Tuning a minibinder against xylanase Y

The target is a portion of endo-1,4-beta-xylanase Y from Acetivibrio thermocellus, an enzyme that breaks down the plant polysaccharide xylan. The site spans several strands and neighboring loops, where aromatic side chains lie among polar and charged ones.

Target sequence: MEEPDANGYYYHDTFEGSVGQWTAAGPAEVLLSGRTAYKGSESLLVRNRTAAWNGAQRALNPRTFVPGNTYCFSVVASFIEGASSTTFCMKLQYVDGSGTQRYDTIDMKTVGPNQWVHLYNPQYRIPSDATDMYVYVETADDTINFYIDEAIGAVAGTVIEGLEHHHHHH

Starting binder, 71 residues: MTEEERKALMKELEEILDELEEVAKKAGVDLPMFFLKYRARDFVKKQKTAEKVEKELKGLRKLIERNKAKL

Co-folded model of the target and the binder:
């Protein structure tokens, strides 16, 4: 069982030099990019997308993120070009007690280009029958590249500072 | 898209998924195949245009080639 750090974080992926445990969904590819970042010099780029579900995902250890318990999840997301706006979704991807794949929205927001949006839920309850869990980020536009940064899983109620309506790009 | 076109594209998807799973196993790549199959099948069932489905199938074929390069 993984213990949280002094800030209450079980994981904090800054993408400075590492993609961490993040992997691509479907035919997409994830890699580090220095083109834009919310914090630091690098973010995780999701590219080669051919459908909206082609996003980025990170496995959740059930000994740390226990089904039935409540946790805080946070990530920032952005895109640079290719659309006038898009909706970003942070979801729990899991298999339920019947063996059916499910997607439960943790947070979602719509944003225009060159803006970072904070996807954040300090009190997300993991379904008690969940198995094979991933935190997962996708965007509704089916072809644009997008970026994530500062991905955090934390103890419930953790306050993570972010800008609700970002109108500038770092 | 007609239902006959959808059936043909679903069959093509199943062939691609079988090959991807085989290639990933040989390459030692841990792909979450249950998740990938579910999302791909759901996409083909619900997508309105054959063009968008064909684009996704092409993407999945590229994923196969990327994993073959690891053999």
């Amino acid at each position: 069982m993984e213990e949280p750090d002094a800030n209450g974080y079980y994981y904090h992926d800054t993408f400075e030099g590492s993609v961490g445990q993040w992997t691509a969904a479907g035919p997409a590819e994830v890699l580090l990019s220095g083109r834009t970042a919310y914090k630091g010099s690098e973010s995780l780029l999701v590219r080669n997308r051919t459908a909206a579900w082609n996003g980025a995902q990170r496995a959740l250890n059930p000994r740390t993120f226990v089904p039935g318990n409540t946790y805080c999840f946070s990530v920032v997301a952005s895109f640079i070009e290719g659309a006038s706006s898009t909706t970003f979704c942070m979801k729990l991807q899991y298999v339920d007690g019947s063996g059916t794949q499910r997607y439960d929205t943790i947070d979602m927001k719509t944003v225009g280009p060159n803006q970072w949006v904070h996807l954040y839920n300090p009190q997300y309850r993991i379904p008690s029958d969940a198995t094979d869990m991933y935190v997962y980020v996708e965007t509704a536009d089916d072809t644009i590249n997008f970026y994530i940064d500062e991905a955090i899983g934390a103890v419930a109620g953790t306050v993570i500072e972010g800008l609700e309506h970002h109108h500038h790009h770092h | 898209m007609t239902e006959e076109e959808r059936k043909a594209l679903m069959k093509e998807l199943e062939e691609i998924l079988d090959e991807l799973e085989e290639v990933a196993k040989k390459a030692g790549v841990d792909l979450p195949m249950f998740f990938l199959k579910y999302r791909a099948r759901d996409f083909v069932k619900k997508q309105k245009t054959a063009e968008k489905v064909e684009k996704e199938l092409k993407g999945l074929r590229k994923l196969i080639e990327r994993n073959k390069a690891k053999l």

At the start, the binder's second helix lies against target residues including W53, Q101 and Y103, while its third helix meets the loops around target P27, T50 and D142. Each step makes one substitution in the parent, the best design so far. All structures and outcomes here are computed rather than measured, so read every effect on binding as a prediction.

Does L60Y make the binder–target association less stable? Result: Yes, the predicted association is less stable. Binder L60, in helix 3, only grazes target P27. Tyrosine may be too bulky here, but the variant has no reliable pose in which to check that.

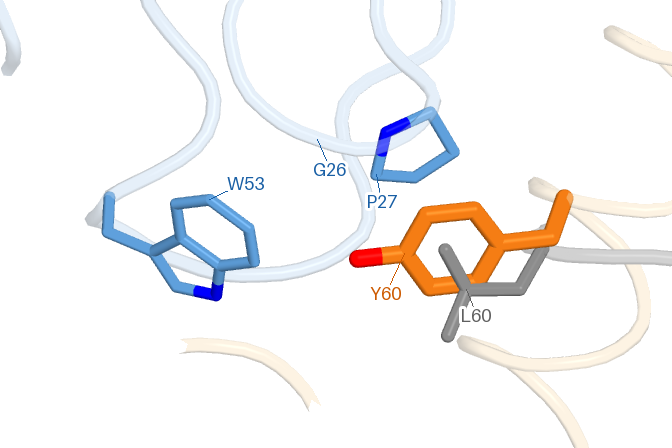
L60Y beside target G26, P27 and W53, with the old side chain gray, the new one orange and target residues blue. These views use one predicted model apiece and draw its polar contacts as dashes; some don't hold up in repeat predictions, and the text doesn't count them.

Say we put R66W into the binder. Gain, loss, or no real change? Result: A loss in predicted binding. From helix 3, the arginine hydrogen-bonds to the backbone of target P27 and A28. Tryptophan probably cannot reproduce those bonds, though its placement is uncertain.

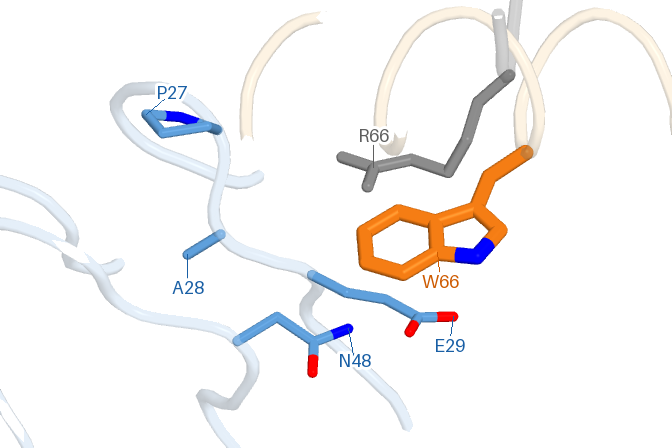
R66W with target P27, A28, E29 and N48.

Does P32M help or hurt? Result: It helps predicted binding greatly, and this design becomes the parent. The proline, in a binder loop, scarcely reaches target Q57 and Y134, whereas methionine packs against both. Its longer, flexible side chain plausibly fills space that proline leaves empty. Binder A40 also gains contact with target W53.

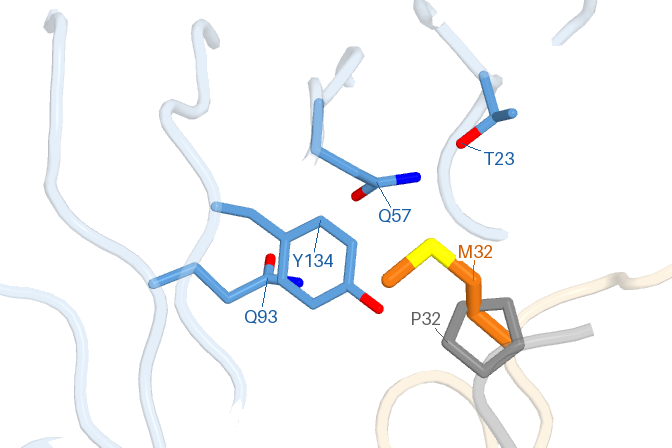
P32M with target T23, Q57, Q93 and Y134.

Does R39P weaken the interaction? Result: Yes, the modeled interaction weakens sharply. Binder R39, in helix 2, rests against target W53 and Y103, hydrogen-bonds to Y103 and forms a salt bridge with E138. The variant cannot be placed with confidence, but proline removes the charge and probably distorts the helix too.

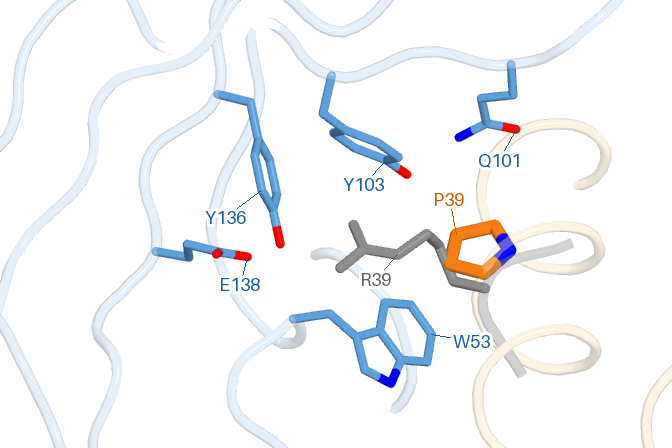
R39P with target W53, Y103 and E138.

Would R39I disrupt binding? Result: Yes, predicted binding is badly disrupted. No dependable pose emerges. Isoleucine is short, branched and nonpolar, so it presumably cannot replace arginine's bonds to target Y103 and E138.

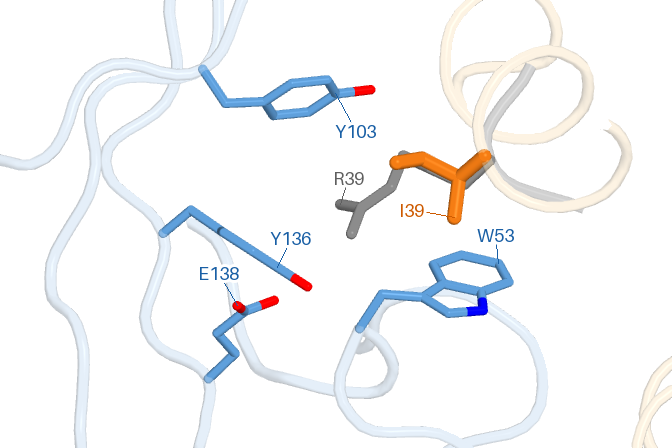
R39I with target W53, Y103, Y136 and E138.

Does R39Y make the association less stable? Result: Yes, the computed association is far less stable. A ring might seem suited to target W53 and Y103, but tyrosine offers E138 no positive charge. That explanation is tentative, as the bound arrangement is unresolved.

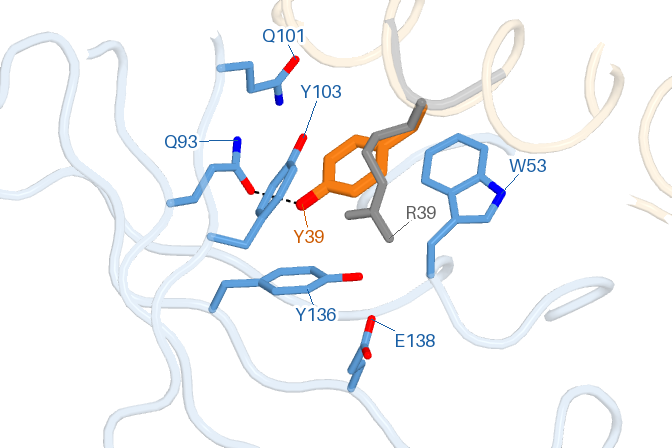
R39Y with target W53, Y103, Y136 and E138.

Say we introduce R39M. Gain, loss, or no real change? Result: A large predicted loss. Methionine keeps the packing against target W53 and Y103 but gives up the hydrogen bond and salt bridge, and binder F35 shifts away from target V95, D132 and Y134. Packing alone appears insufficient at this position.

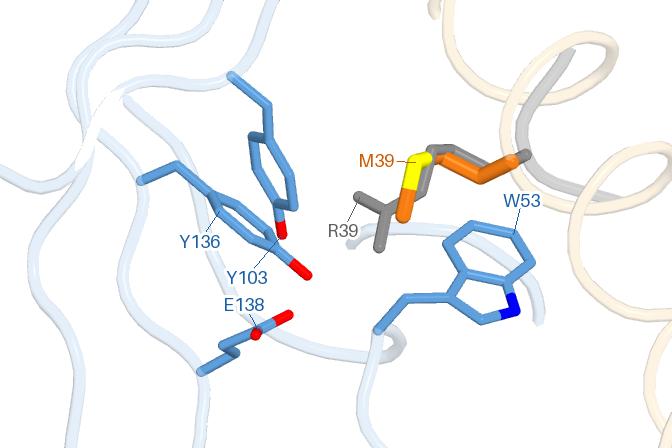
R39M with target W53, Y103, Y136 and E138.

Does K55R help or hurt? Result: It helps in the prediction and is carried forward. The lysine in helix 3 simply leans on target T50. Arginine keeps that contact and adds a hydrogen bond to the T50 backbone, packing against target T143 and a salt bridge with target D142. Its broad charged tip likely lets it engage both loops at once.

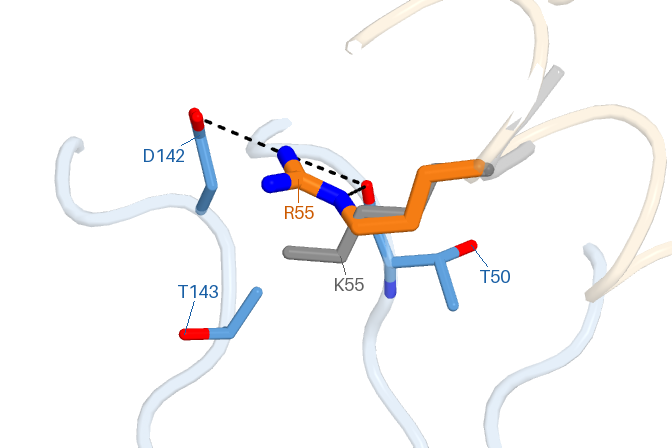
K55R with target T50, D142 and T143.

Does L36F weaken the interaction? Result: Yes, the predicted interaction is much weaker. The leucine in helix 2 touches target G26, and phenylalanine reaches W53 as well. Binder R39 and R55 also gain contacts, while R66 loses its hydrogen bond to the backbone of target A28. These changes do not readily explain so large a drop.

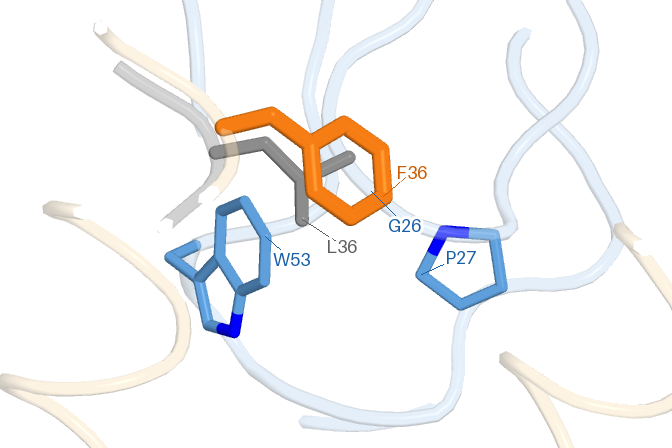
L36F with target G26, P27 and W53.

Would E56M disrupt binding? Result: No, it enhances predicted binding and gives a new parent. The glutamate in helix 3 contacts target P27 and W53 and hydrogen-bonds to T50, W53 and N54. Methionine trades this network for nonpolar contact with target A51 and W53, and binder R55 loses its new hydrogen bond and salt bridge. Perhaps glutamate's bonds do not repay the cost of taking its charge out of water.

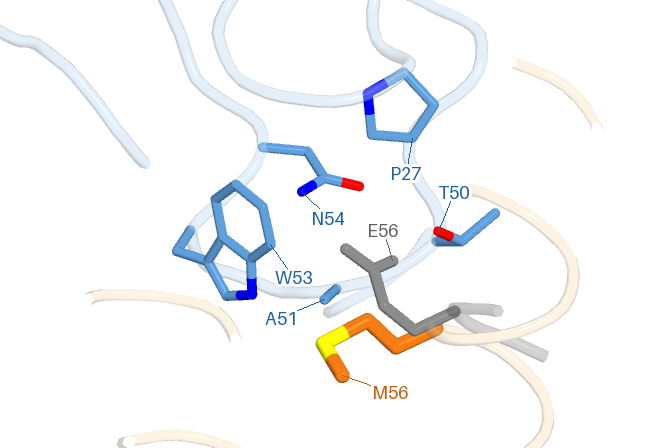
E56M with target T50, A51, W53 and N54.

Does Y38N make the association less stable? Result: Yes, modeled stability falls steeply. The tyrosine in helix 2 lies against target Q101 and Y103. Asparagine retains Q101 and hydrogen-bonds to it, but no longer reaches Y103. Binder F35 also loses contact with target Y103 and D132, and the binder's F34 backbone loses its bond to Q101, suggesting that the ring supports this whole patch.

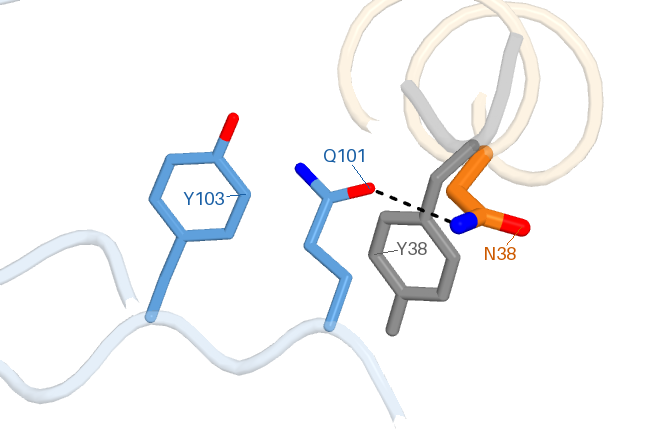
Y38N with target Q101 and Y103.

Say we make R39Q. Gain, loss, or no real change? Result: A large loss in computed binding. Glutamine still packs against target W53 and Y103 and removes a positive charge near target K91. However, it lacks the salt bridge to target E138 and this parent's hydrogen bond to target Y136. As with methionine, the missing polar bonds seem the likely cause.

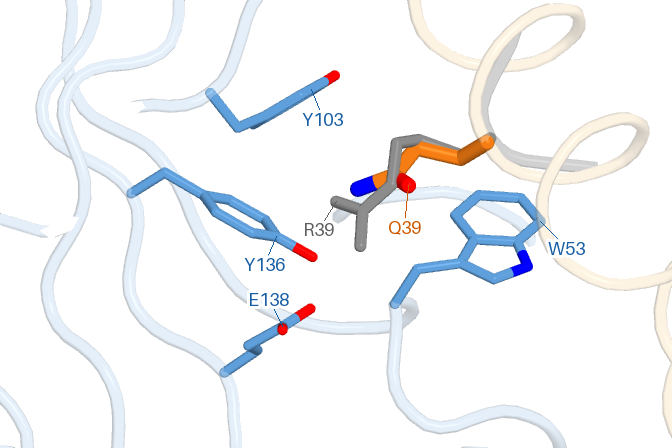
R39Q with target W53, Y103, Y136 and E138.

Does M32G help or hurt? Result: It hurts predicted binding severely. Without a side chain, this loop position makes almost no contact with target Q57 and Y134, and the loop may become floppier. Binder D30 picks up hydrogen bonds to target T23 and Y134, apparently too little to compensate, while binder L36 and F43 lose touch with target W53.

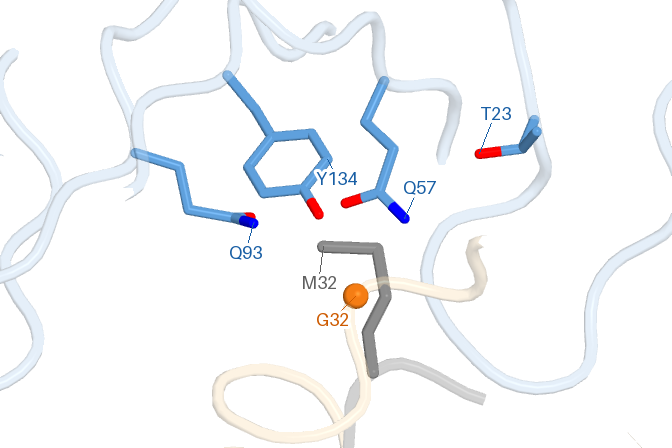
M32G with target T23, Q57, Q93 and Y134.

Does A40I weaken the interaction? Result: Yes, it is predicted to weaken it greatly. The alanine in helix 2 already sits against target W53, so there may be no room for a branched side chain. The variant yields no trustworthy pose to confirm this.

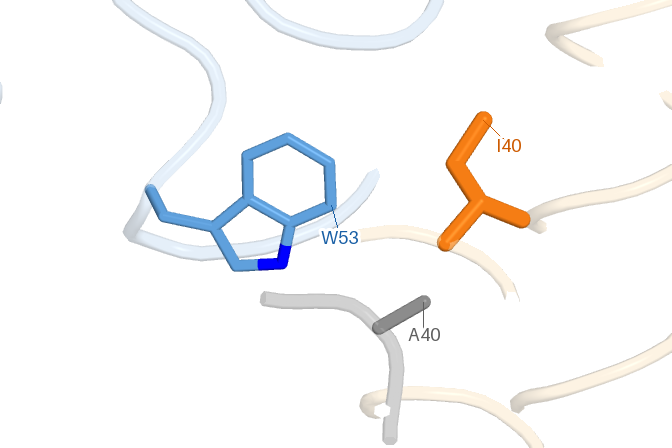
A40I with target W53.

Would L63H disrupt binding? Result: No, predicted binding looks undisturbed, and the parent keeps its leucine. In helix 3, either side chain packs against target G26 and P27. Histidine adds a hydrogen bond to the G26 backbone, and binder R55 regains its salt bridge with target D142, yet these additions bring no clear benefit.

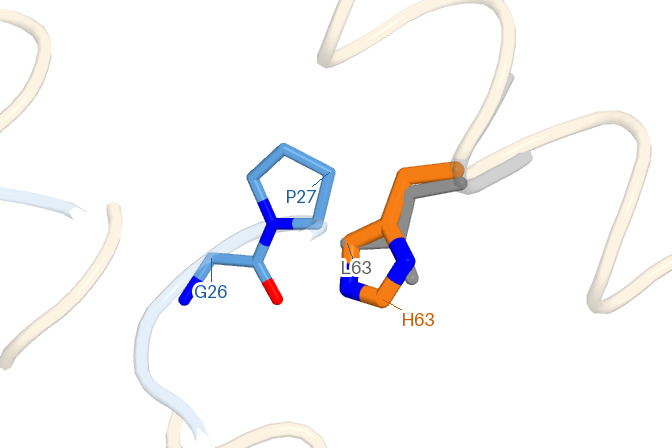
L63H with target G26 and P27.

Does F43R make the association less stable? Result: Yes, it is expected to be far less stable. The phenylalanine in helix 2 covers target A51 and W53. A charged side chain probably suits this nonpolar patch poorly, although the variant's own contacts are uncertain.

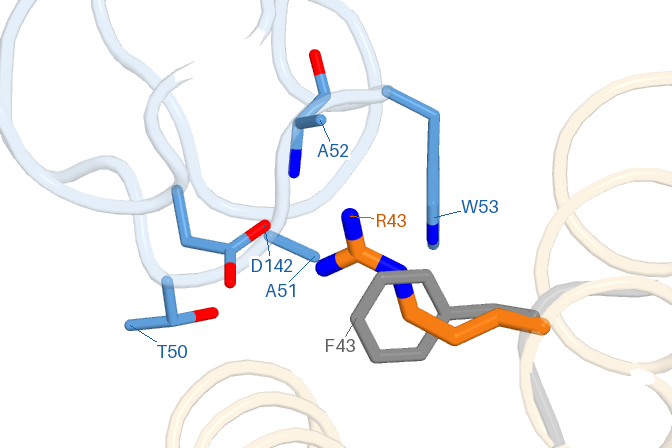
F43R laid onto the parent's pose, with target A51 and W53.

Say we introduce L60K. Gain, loss, or no real change? Result: A large predicted loss. The leucine only brushes target P27 and W53, and the lysine variant has no reliable pose, so contacts explain little. Since tyrosine also does worse here, leucine may help hold the binder's helices in position.

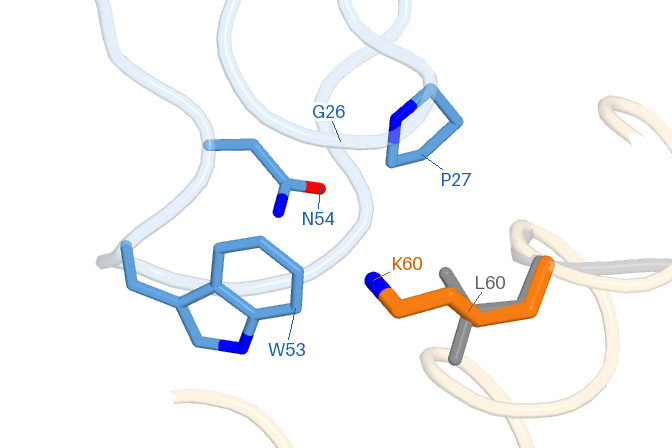
L60K laid onto the parent's pose, with target G26, P27, W53 and N54.

The best design carries P32M, K55R and E56M. Its predicted binding is far better than that of the starting binder, and its interface is modeled with confidence.

Final sequence: MTEEERKALMKELEEILDELEEVAKKAGVDLMMFFLKYRARDFVKKQKTAEKVERMLKGLRKLIERNKAKL

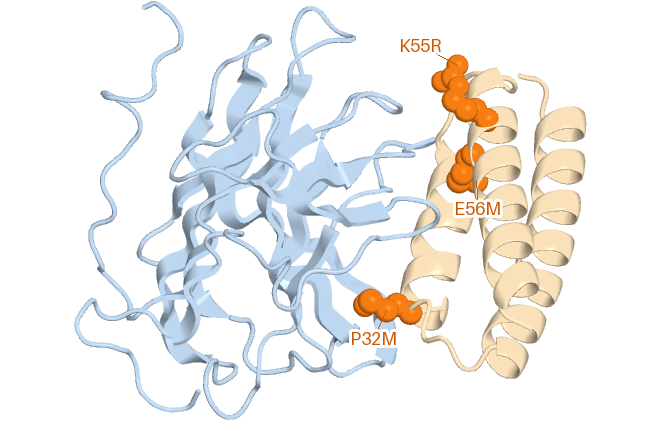
The final complex, with the target pale blue, the binder pale orange and side chains that differ from the start as orange spheres.

The predictions favor a binder that surrounds target W53 with well-fitted nonpolar side chains: leucine at binder position 36, a small alanine at 40, phenylalanine at 43 and methionine rather than glutamate at 56. Along the target's strands, they favor methionine at binder position 32, long enough to reach Q57 and Y134, and an aromatic ring at 38 against Q101 and Y103. Binder F34 and F35 extend that patch over target V95, though neither is tested by substitution.

Arginine is favored at three binder positions. R39 combines aromatic packing with a salt bridge to target E138, and every replacement tried fares far worse. R55 spans target T50 and T143, while R66 ends up bonded to the backbone of target P27 and paired with E29. Binder position 63 accepts either leucine or histidine against target G26 and P27.

The predictions argue against removing the charge at binder position 39, adding bulk at 36 or 40, shrinking 32 or 38, putting arginine at 43, or replacing L60 with tyrosine or lysine. On this surface, a close fit appears to count for more than extra hydrogen bonds.